Client: The site on lactoylglutathione lyase mixes carboxylates, which are costly to pull out of water, with aromatic and aliphatic side chains, mostly on loops. How does a nanobody accommodate both?

The target sequence is: MLSDASVTTMLPVKDMDRARAFYEGCLGLRPSGFRPDGKFIYMVGGSTLALFPKPEGTKADHTAISFRVENIAASIEEMKRAGVKFEDYDFPGLKTVNHVCVLGAEKAAWFKDTEGNYLCLHEDLPEG

The starting nanobody is: EVQLVESGGRLVRTGGSLRLSCAASGFTSDINALGWFRQAPGKEREVVAAILKVPRLIWHADFVKGRFTISRDNAKNTVYLQMNSLKPEDTAVYYCAAIKGSNSGTDSEVDYWGQGTQVTVSS

Co-folded model of the target and the binder:
């Protein structure tokens, strides 16, 4: 039924100009423009990411999206040069080394946008 | 700032149960981990249990596994510690703790502490 459908990810933002500066300037997403209802669209990979105005921002306490990358270390270095600050963890069962943790079949790294949304990068590990 | 208020500590018998609460208030949006520490007389403060918000992780120290359960009520911005099968060695002051951003679960990385609530387990 929906297995062949495209997905649009919806993220709330408090300040559209500030959010766009982050997604375009720090993450390098190519803008596609505003829709009539005021949301702003990016085409990302084969999918759509939409920012929508929400004055109170997000109350979510989970990873909103994860970008699959081929080389997480290289992506982290490029994003740090663009101003992204990555989260580091040192908990039992979750420890980052150079911002990266290994979670079974993937490497992962977390960061936040300017609006309080939690975002992630992941790199798939080869099957062993 | 963030304020943490613990409640629920009291005297209970060995084998009894007790539920501690910690209400977090103030500017809590930056808090990524909430947890419980305890300190018995003459001992170092030690982590009992913690919840990491993102990524989601619930952790309990081995000395309390199967007996204590940490949980969170997002609607009330409150974290709980359900304590079952209490033993005299569980006697301690229990502290709620909050950690911002990229921090470890050690007490040296805690950004905010509550005032503590006394738990006493009698024979």
């Amino acid at each position: 039924m929906l297995s062949d459908a495209s997905v649009t990810t919806m993220l709330p933002v408090k300040d559209m100009d500030r959010a766009r500066a982050f997604y375009e300037g720090c993450l390098g997403l190519r803008p596609s423009g505003f829709r009539p209802d005021g949301k702003f669209i990016y085409m990302v990979g084969g999918s759509t990411l939409a920012l929508f105005p929400k004055p109170e921002g997000t109350k979510a306490d989970h990873t909103a999206i994860s970008f699959r990358v081929e080389n997480i270390a290289a992506s982290i270095e490029e994003m740090k040069r663009a101003g992204v600050k990555f989260e580091d963890y040192d908990f039992p069962g979750l420890k980052t080394v150079n911002h990266v943790c290994v979670l079974g079949a993937e490497k992962a790294a977390w960061f936040k946008d300017t609006e309080g949304n939690y975002l992630c990068l992941h790199e798939d590990l080869p099957e062993g | 700032e963030v304020q943490l208020v613990e409640s629920g500590g009291r005297l209970v018998r060995t084998g009894g149960s007790l539920r501690l609460s910690c209400a977090a208030s103030g500017f809590t949006s930056d808090i990524n981990a909430l947890g419980w520490f305890r300190q018995a007389p003459g001992k170092e403060r030690e982590v009992v249990a913690a919840i990491l918000k993102v990524p989601r992780l619930i952790w309990h120290a081995d000395f309390v596994k199967g007996r204590f359960t940490i949980s969170r009520d997002n609607a009330k911005n409150t974290v709980y510690l359900q304590m079952n099968s209490l033993k005299p060695e569980d006697t301690a002051v229990y502290y709620c703790a909050a950690i911002k951003g990229s921090n470890s679960g050690t007490d040296s990385e805690v950004d905010y502490w509550g005032q503590g609530t006394q738990v006493t387990v009698s024979s």

Consultant: We can compare variants with the incumbent, the best design so far. Every structure and binding outcome here comes from computation rather than experiment. Numbering runs sequentially along each chain, without an antibody scheme, and residues are the binder's unless I assign them to the target.

Client: Round one is K53S+P55L, in CDR2. What happens?

Consultant: The pair is predicted to destabilize the complex severely. In the start, K53 rests against target D61 and Y118, and P55 against target Y89, L94 and W110. The variant has no reliable docking arrangement. Shortening the lysine could cost packing, and replacing proline could loosen the loop, but this round cannot separate the two.

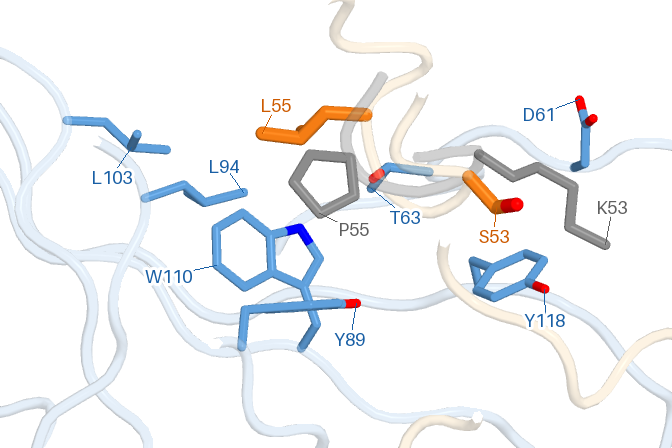
K53S+P55L is shown near target D61, Y89, L94, W110 and Y118, with old side chains gray, new ones orange and target residues blue. Throughout, dashed lines are the polar contacts of just the one model drawn; the text counts only contacts that most of the models share.

Client: What about V54I, between those positions?

Consultant: It is computed to be unfavorable. V54 touches target D61, H62 and Y118, while its backbone hydrogen bonds to target Y89. With isoleucine, the binder's placement becomes uncertain, so crowding by the extra carbon is only a guess.

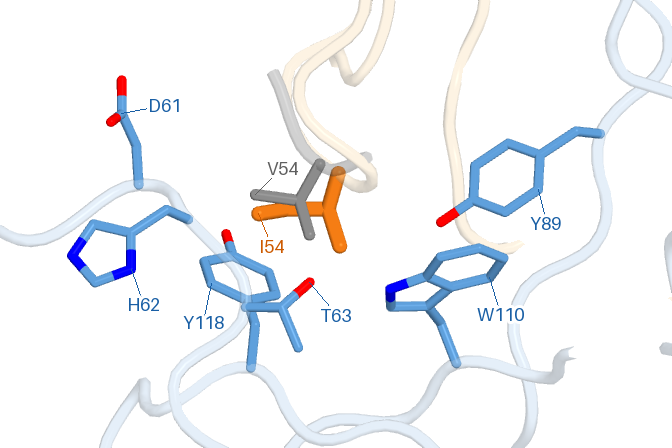
V54I is shown with target D61, H62, Y89 and Y118.

Client: And S102K, in CDR3?

Consultant: That is predicted to be neutral. Serine lies against target D88 and hydrogen bonds to its backbone, whereas lysine finds no lasting partner. Meanwhile, N103 gains packing with target Y89, and S104 a hydrogen bond to the target D90 backbone, which may compensate.

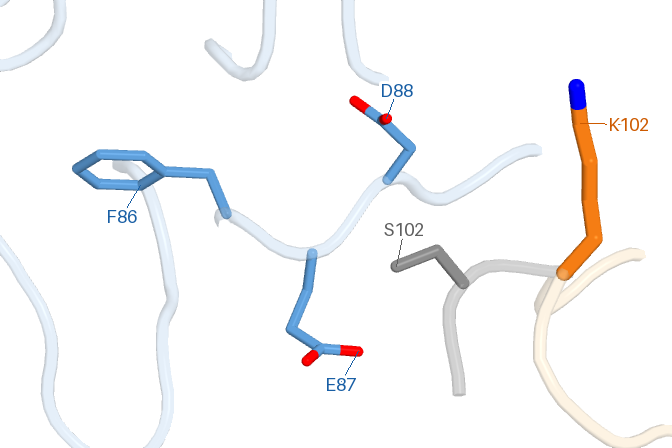
S102K is shown beside target F86, E87 and D88.

Client: How does S104R fare in the same loop?

Consultant: It is predicted to be tolerated, without benefit, so the start remains the incumbent. Serine only grazes target D90, and arginine only grazes target D88. The new positive charge forms no salt bridge with either acid.

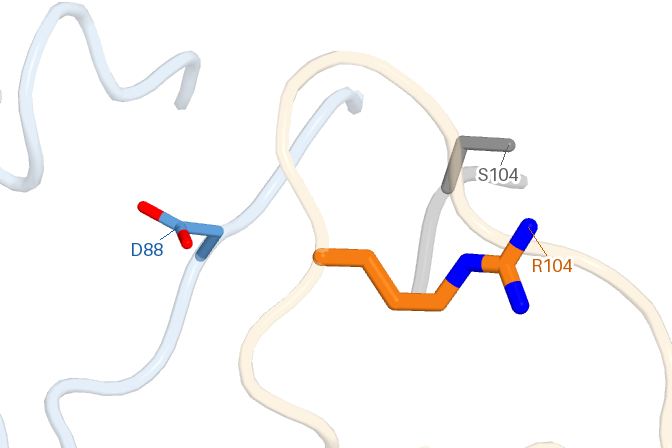
S104R is shown near target D88, with the old binder laid onto the new pose.

Client: What does N32R do in CDR1?

Consultant: It is predicted to stabilize the complex, and the variant becomes the incumbent. Asparagine hardly reaches target Y89 and Y118. Arginine makes a salt bridge with target E87, hydrogen bonds to the target D88 backbone, and both packs against and hydrogen bonds to target Y89. Its length and charged tip probably let it engage partners beyond asparagine's reach. Framework R72 also gains a salt bridge with target D61.

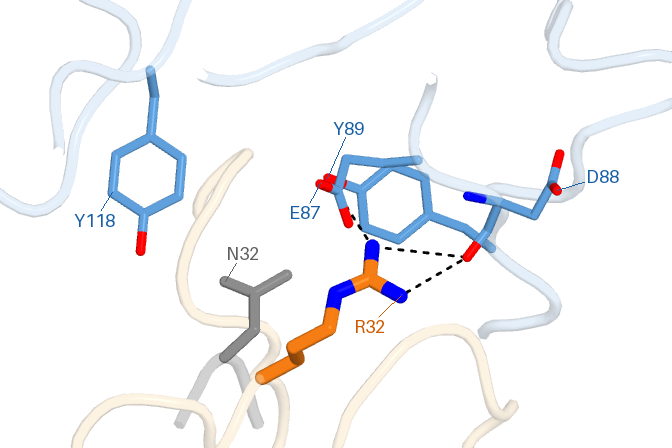
N32R is shown with target E87, D88, Y89 and Y118.

Client: With R32 in place, what about T106R in CDR3?

Consultant: The mutation is predicted to be neutral and is not kept. Neither threonine nor arginine holds a contact with the target, so the charge apparently has nothing to act on.

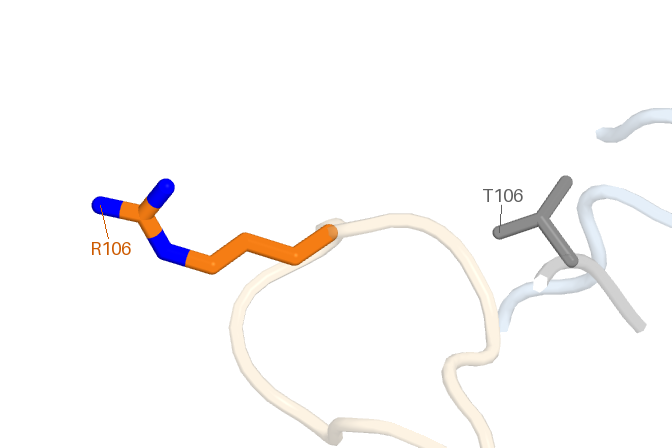
T106R is shown with the old binder laid onto the new pose and no target residue close enough to draw.

Client: And L57E, in CDR2?

Consultant: It is strongly disfavored by the calculation. Leucine sits against target F91 and L94, while the glutamate variant cannot be placed with confidence. A carboxylate would probably give up water beside these nonpolar groups and receive no polar partner in return.

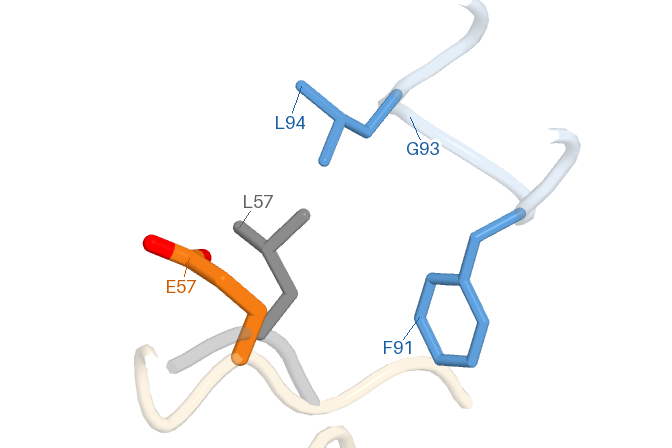
L57E is shown near target F91, G93 and L94, with the variant laid onto the earlier design's pose.

Client: Round eight is V54I again, now alongside R32. What is the outcome?

Consultant: It is predicted to be deleterious here too. This time there is a pose to inspect, and isoleucine keeps valine's packing with target D61, H62 and Y118, plus the backbone hydrogen bond to target Y89. The contacts do not explain the loss, though a tight fit is plausible.

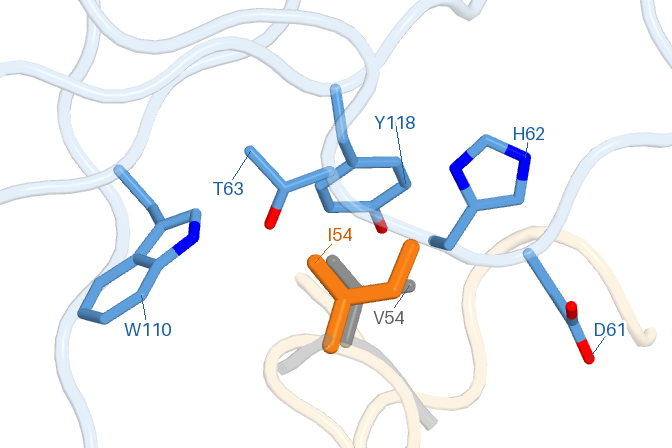
V54I is shown among target D61, H62, T63, W110 and Y118.

Client: What about V54Y?

Consultant: Tyrosine is predicted to destabilize the complex. It retains the contacts with target Y89 and Y118, adds packing with target T63 and W110, and hydrogen bonds to target T63 and the target L119 backbone. However, valine's packing with target D61 and H62 disappears. Together with isoleucine, this suggests that a compact side chain fits best, whatever extra contacts a larger one makes.

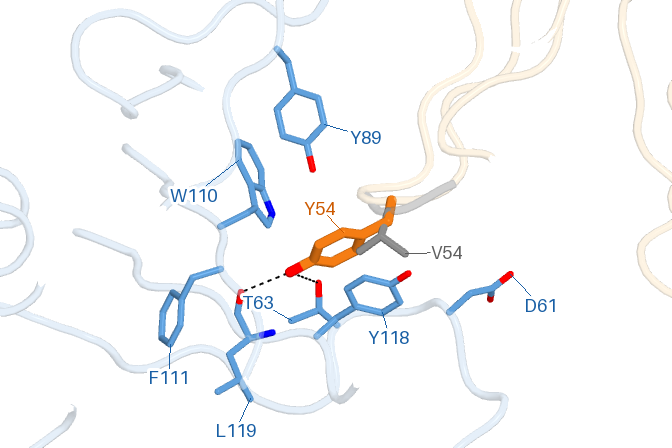
V54Y is shown with target D61, T63, Y89, W110, Y118 and L119.

Client: How does L52M, also in CDR2, compare?

Consultant: It is computed to be unfavorable. Leucine lies against target Y89 and F91, and methionine keeps both while reaching target L94. The contacts alone give no reason for the decline. Perhaps the more flexible chain costs more to hold still.

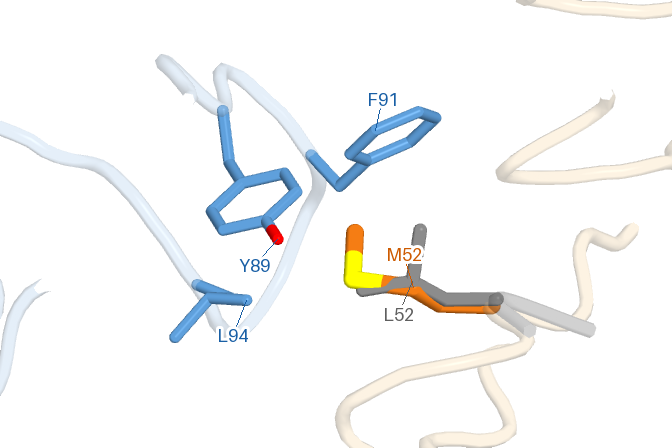
L52M is shown beside target Y89, F91 and L94.

Client: And S104N, in CDR3?

Consultant: That is predicted to be neutral, leaving the incumbent unchanged. Serine rests against target D90 in this background, while asparagine has no persistent contact. That bit of packing seems to contribute little.

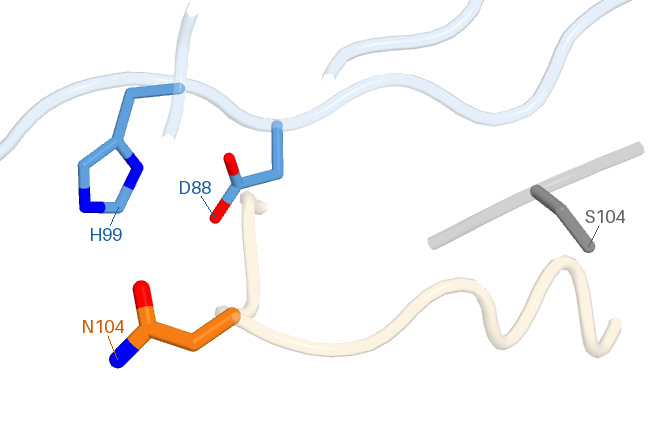
S104N is shown near target D88 and H99, with the old binder laid onto the new pose.

Client: Round twelve is S104T+D107L, both in CDR3. What follows?

Consultant: The pair is predicted to be advantageous, and both mutations join N32R in the incumbent. Position 104 trades its packing with target D90 for a glancing touch on target D88. D107 has no regular partner, but leucine settles against target F91 and P92. Covering those rings, or removing an acid near an acidic site, could help, although this round alone cannot assign credit.

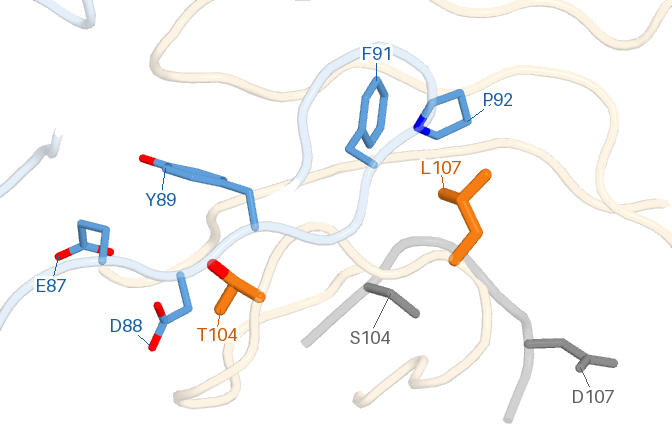
S104T+D107L is shown with target D88, Y89, F91 and P92, with the old binder laid onto the new pose.

Client: What happens with the reversal T104S, keeping L107?

Consultant: It is predicted to be neutral, which points to D107L as the source of the preceding gain. Where threonine skims target D88, serine makes a backbone-to-backbone hydrogen bond with target D90. R32 loses its bond to the target D88 backbone and sits near the like charge of target K112, possibly offsetting that. The incumbent keeps T104.

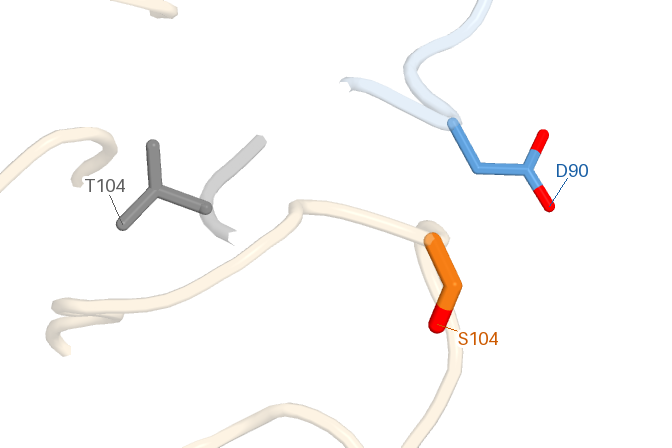
T104S is shown beside target D90, with the old binder laid onto the new pose.

Client: What about L57I, in CDR2?

Consultant: Isoleucine is predicted to be tolerated, with no advantage, so leucine stays. Both contact target F91 and L94. Set beside the glutamate result, this suggests that nonpolar character matters more here than exact branching.

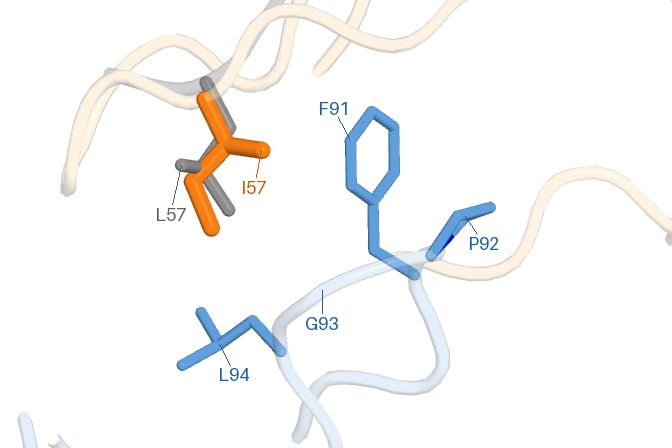
L57I is shown with target F91, P92, G93 and L94.

Client: And G105I, in CDR3?

Consultant: It is predicted to be strongly beneficial and enters the incumbent. Glycine merely brushes target D90 and F91, whereas isoleucine packs against the F91 ring. N103 also gains hydrogen bonds to target E87 and the target D88 backbone. A branched side chain may both cover the ring and restrict a flexible loop to a useful shape.

There are apparent costs: L107 leaves target F91 and P92, and R32 loses its bond to the target D88 backbone and lies near positively charged target K112. The gain therefore probably reflects a wider rearrangement as well as the new side chain.

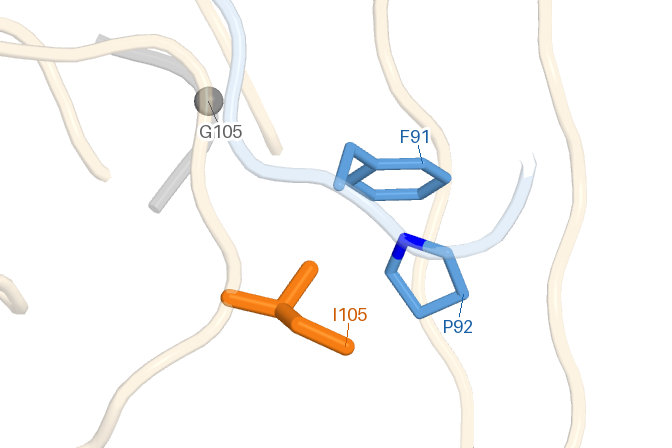
G105I is shown near target F91 and P92, with the old binder laid onto the new pose.

Client: How does P55M fare in CDR2?

Consultant: It is predicted to be highly damaging. Proline nestles among target Y89, L94 and W110, and with methionine no dependable pose emerges. Since methionine is also nonpolar, proline's compact ring or its backbone constraint is likely what matters.

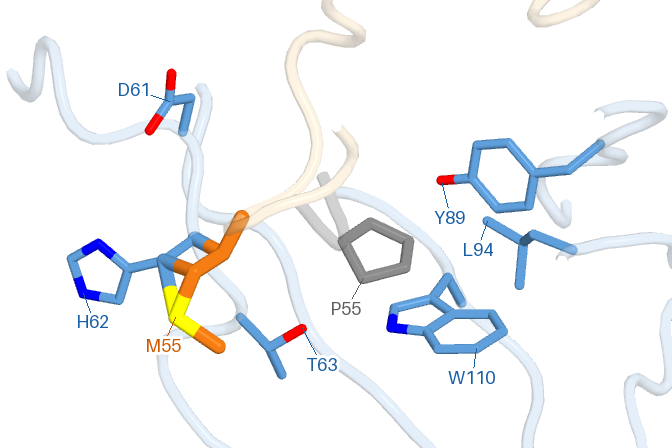
P55M is shown among target Y89, L94 and W110.

Client: And P55N?

Consultant: Asparagine is strongly disfavored by the calculation. Proline's packing with target Y89, L94 and W110 gives way to a complex too uncertain to interpret. A small polar replacement thus does poorly, as does a long nonpolar one, which supports a need for proline itself and is consistent with K53S+P55L.

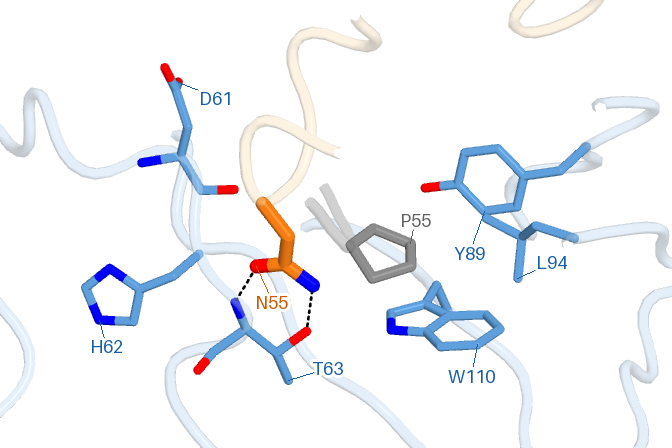
P55N is shown among target Y89, L94 and W110.

Client: Which design ranks highest overall?

Consultant: The incumbent carrying N32R+S104T+G105I+D107L. It is computed to be far more favorable than the start, and its interface is predicted with confidence.

Its sequence is: EVQLVESGGRLVRTGGSLRLSCAASGFTSDIRALGWFRQAPGKEREVVAAILKVPRLIWHADFVKGRFTISRDNAKNTVYLQMNSLKPEDTAVYYCAAIKGSNTITLSEVDYWGQGTQVTVSS

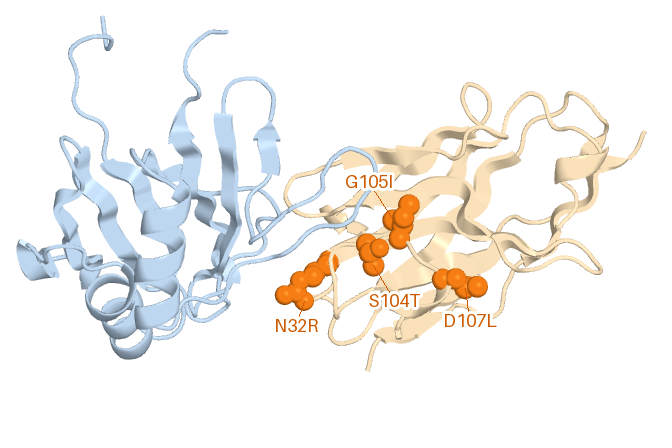
The whole final complex is shown with the target pale blue, the binder pale orange and side chains that differ from the start as orange spheres.

Client: What does this target want from a binder?

Consultant: The predictions favor closely fitted nonpolar packing around target Y89, F91 and L94. CDR2 supplies most of it through A50, L52, P55, L57 and W59, although A50 and W59 are never varied. The preferred choices are leucine at 52, compact valine at 54 beside target H62 and Y118, proline at 55, and leucine or isoleucine at 57. In CDR3, isoleucine at 105 adds cover for target F91. Leucine at 107 is favored before I105 arrives, but its value afterward is untested.

Around that core, the predictions favor polar groups with definite partners: R32 with target E87, framework R72 and N74 with target D61, and N103 along the target loop from E87 to D90. Positive charge added at 102, 104 or 106 brings no predicted gain. The calculations argue against enlarging V54, replacing P55, or placing methionine at 52 or a carboxylate at 57.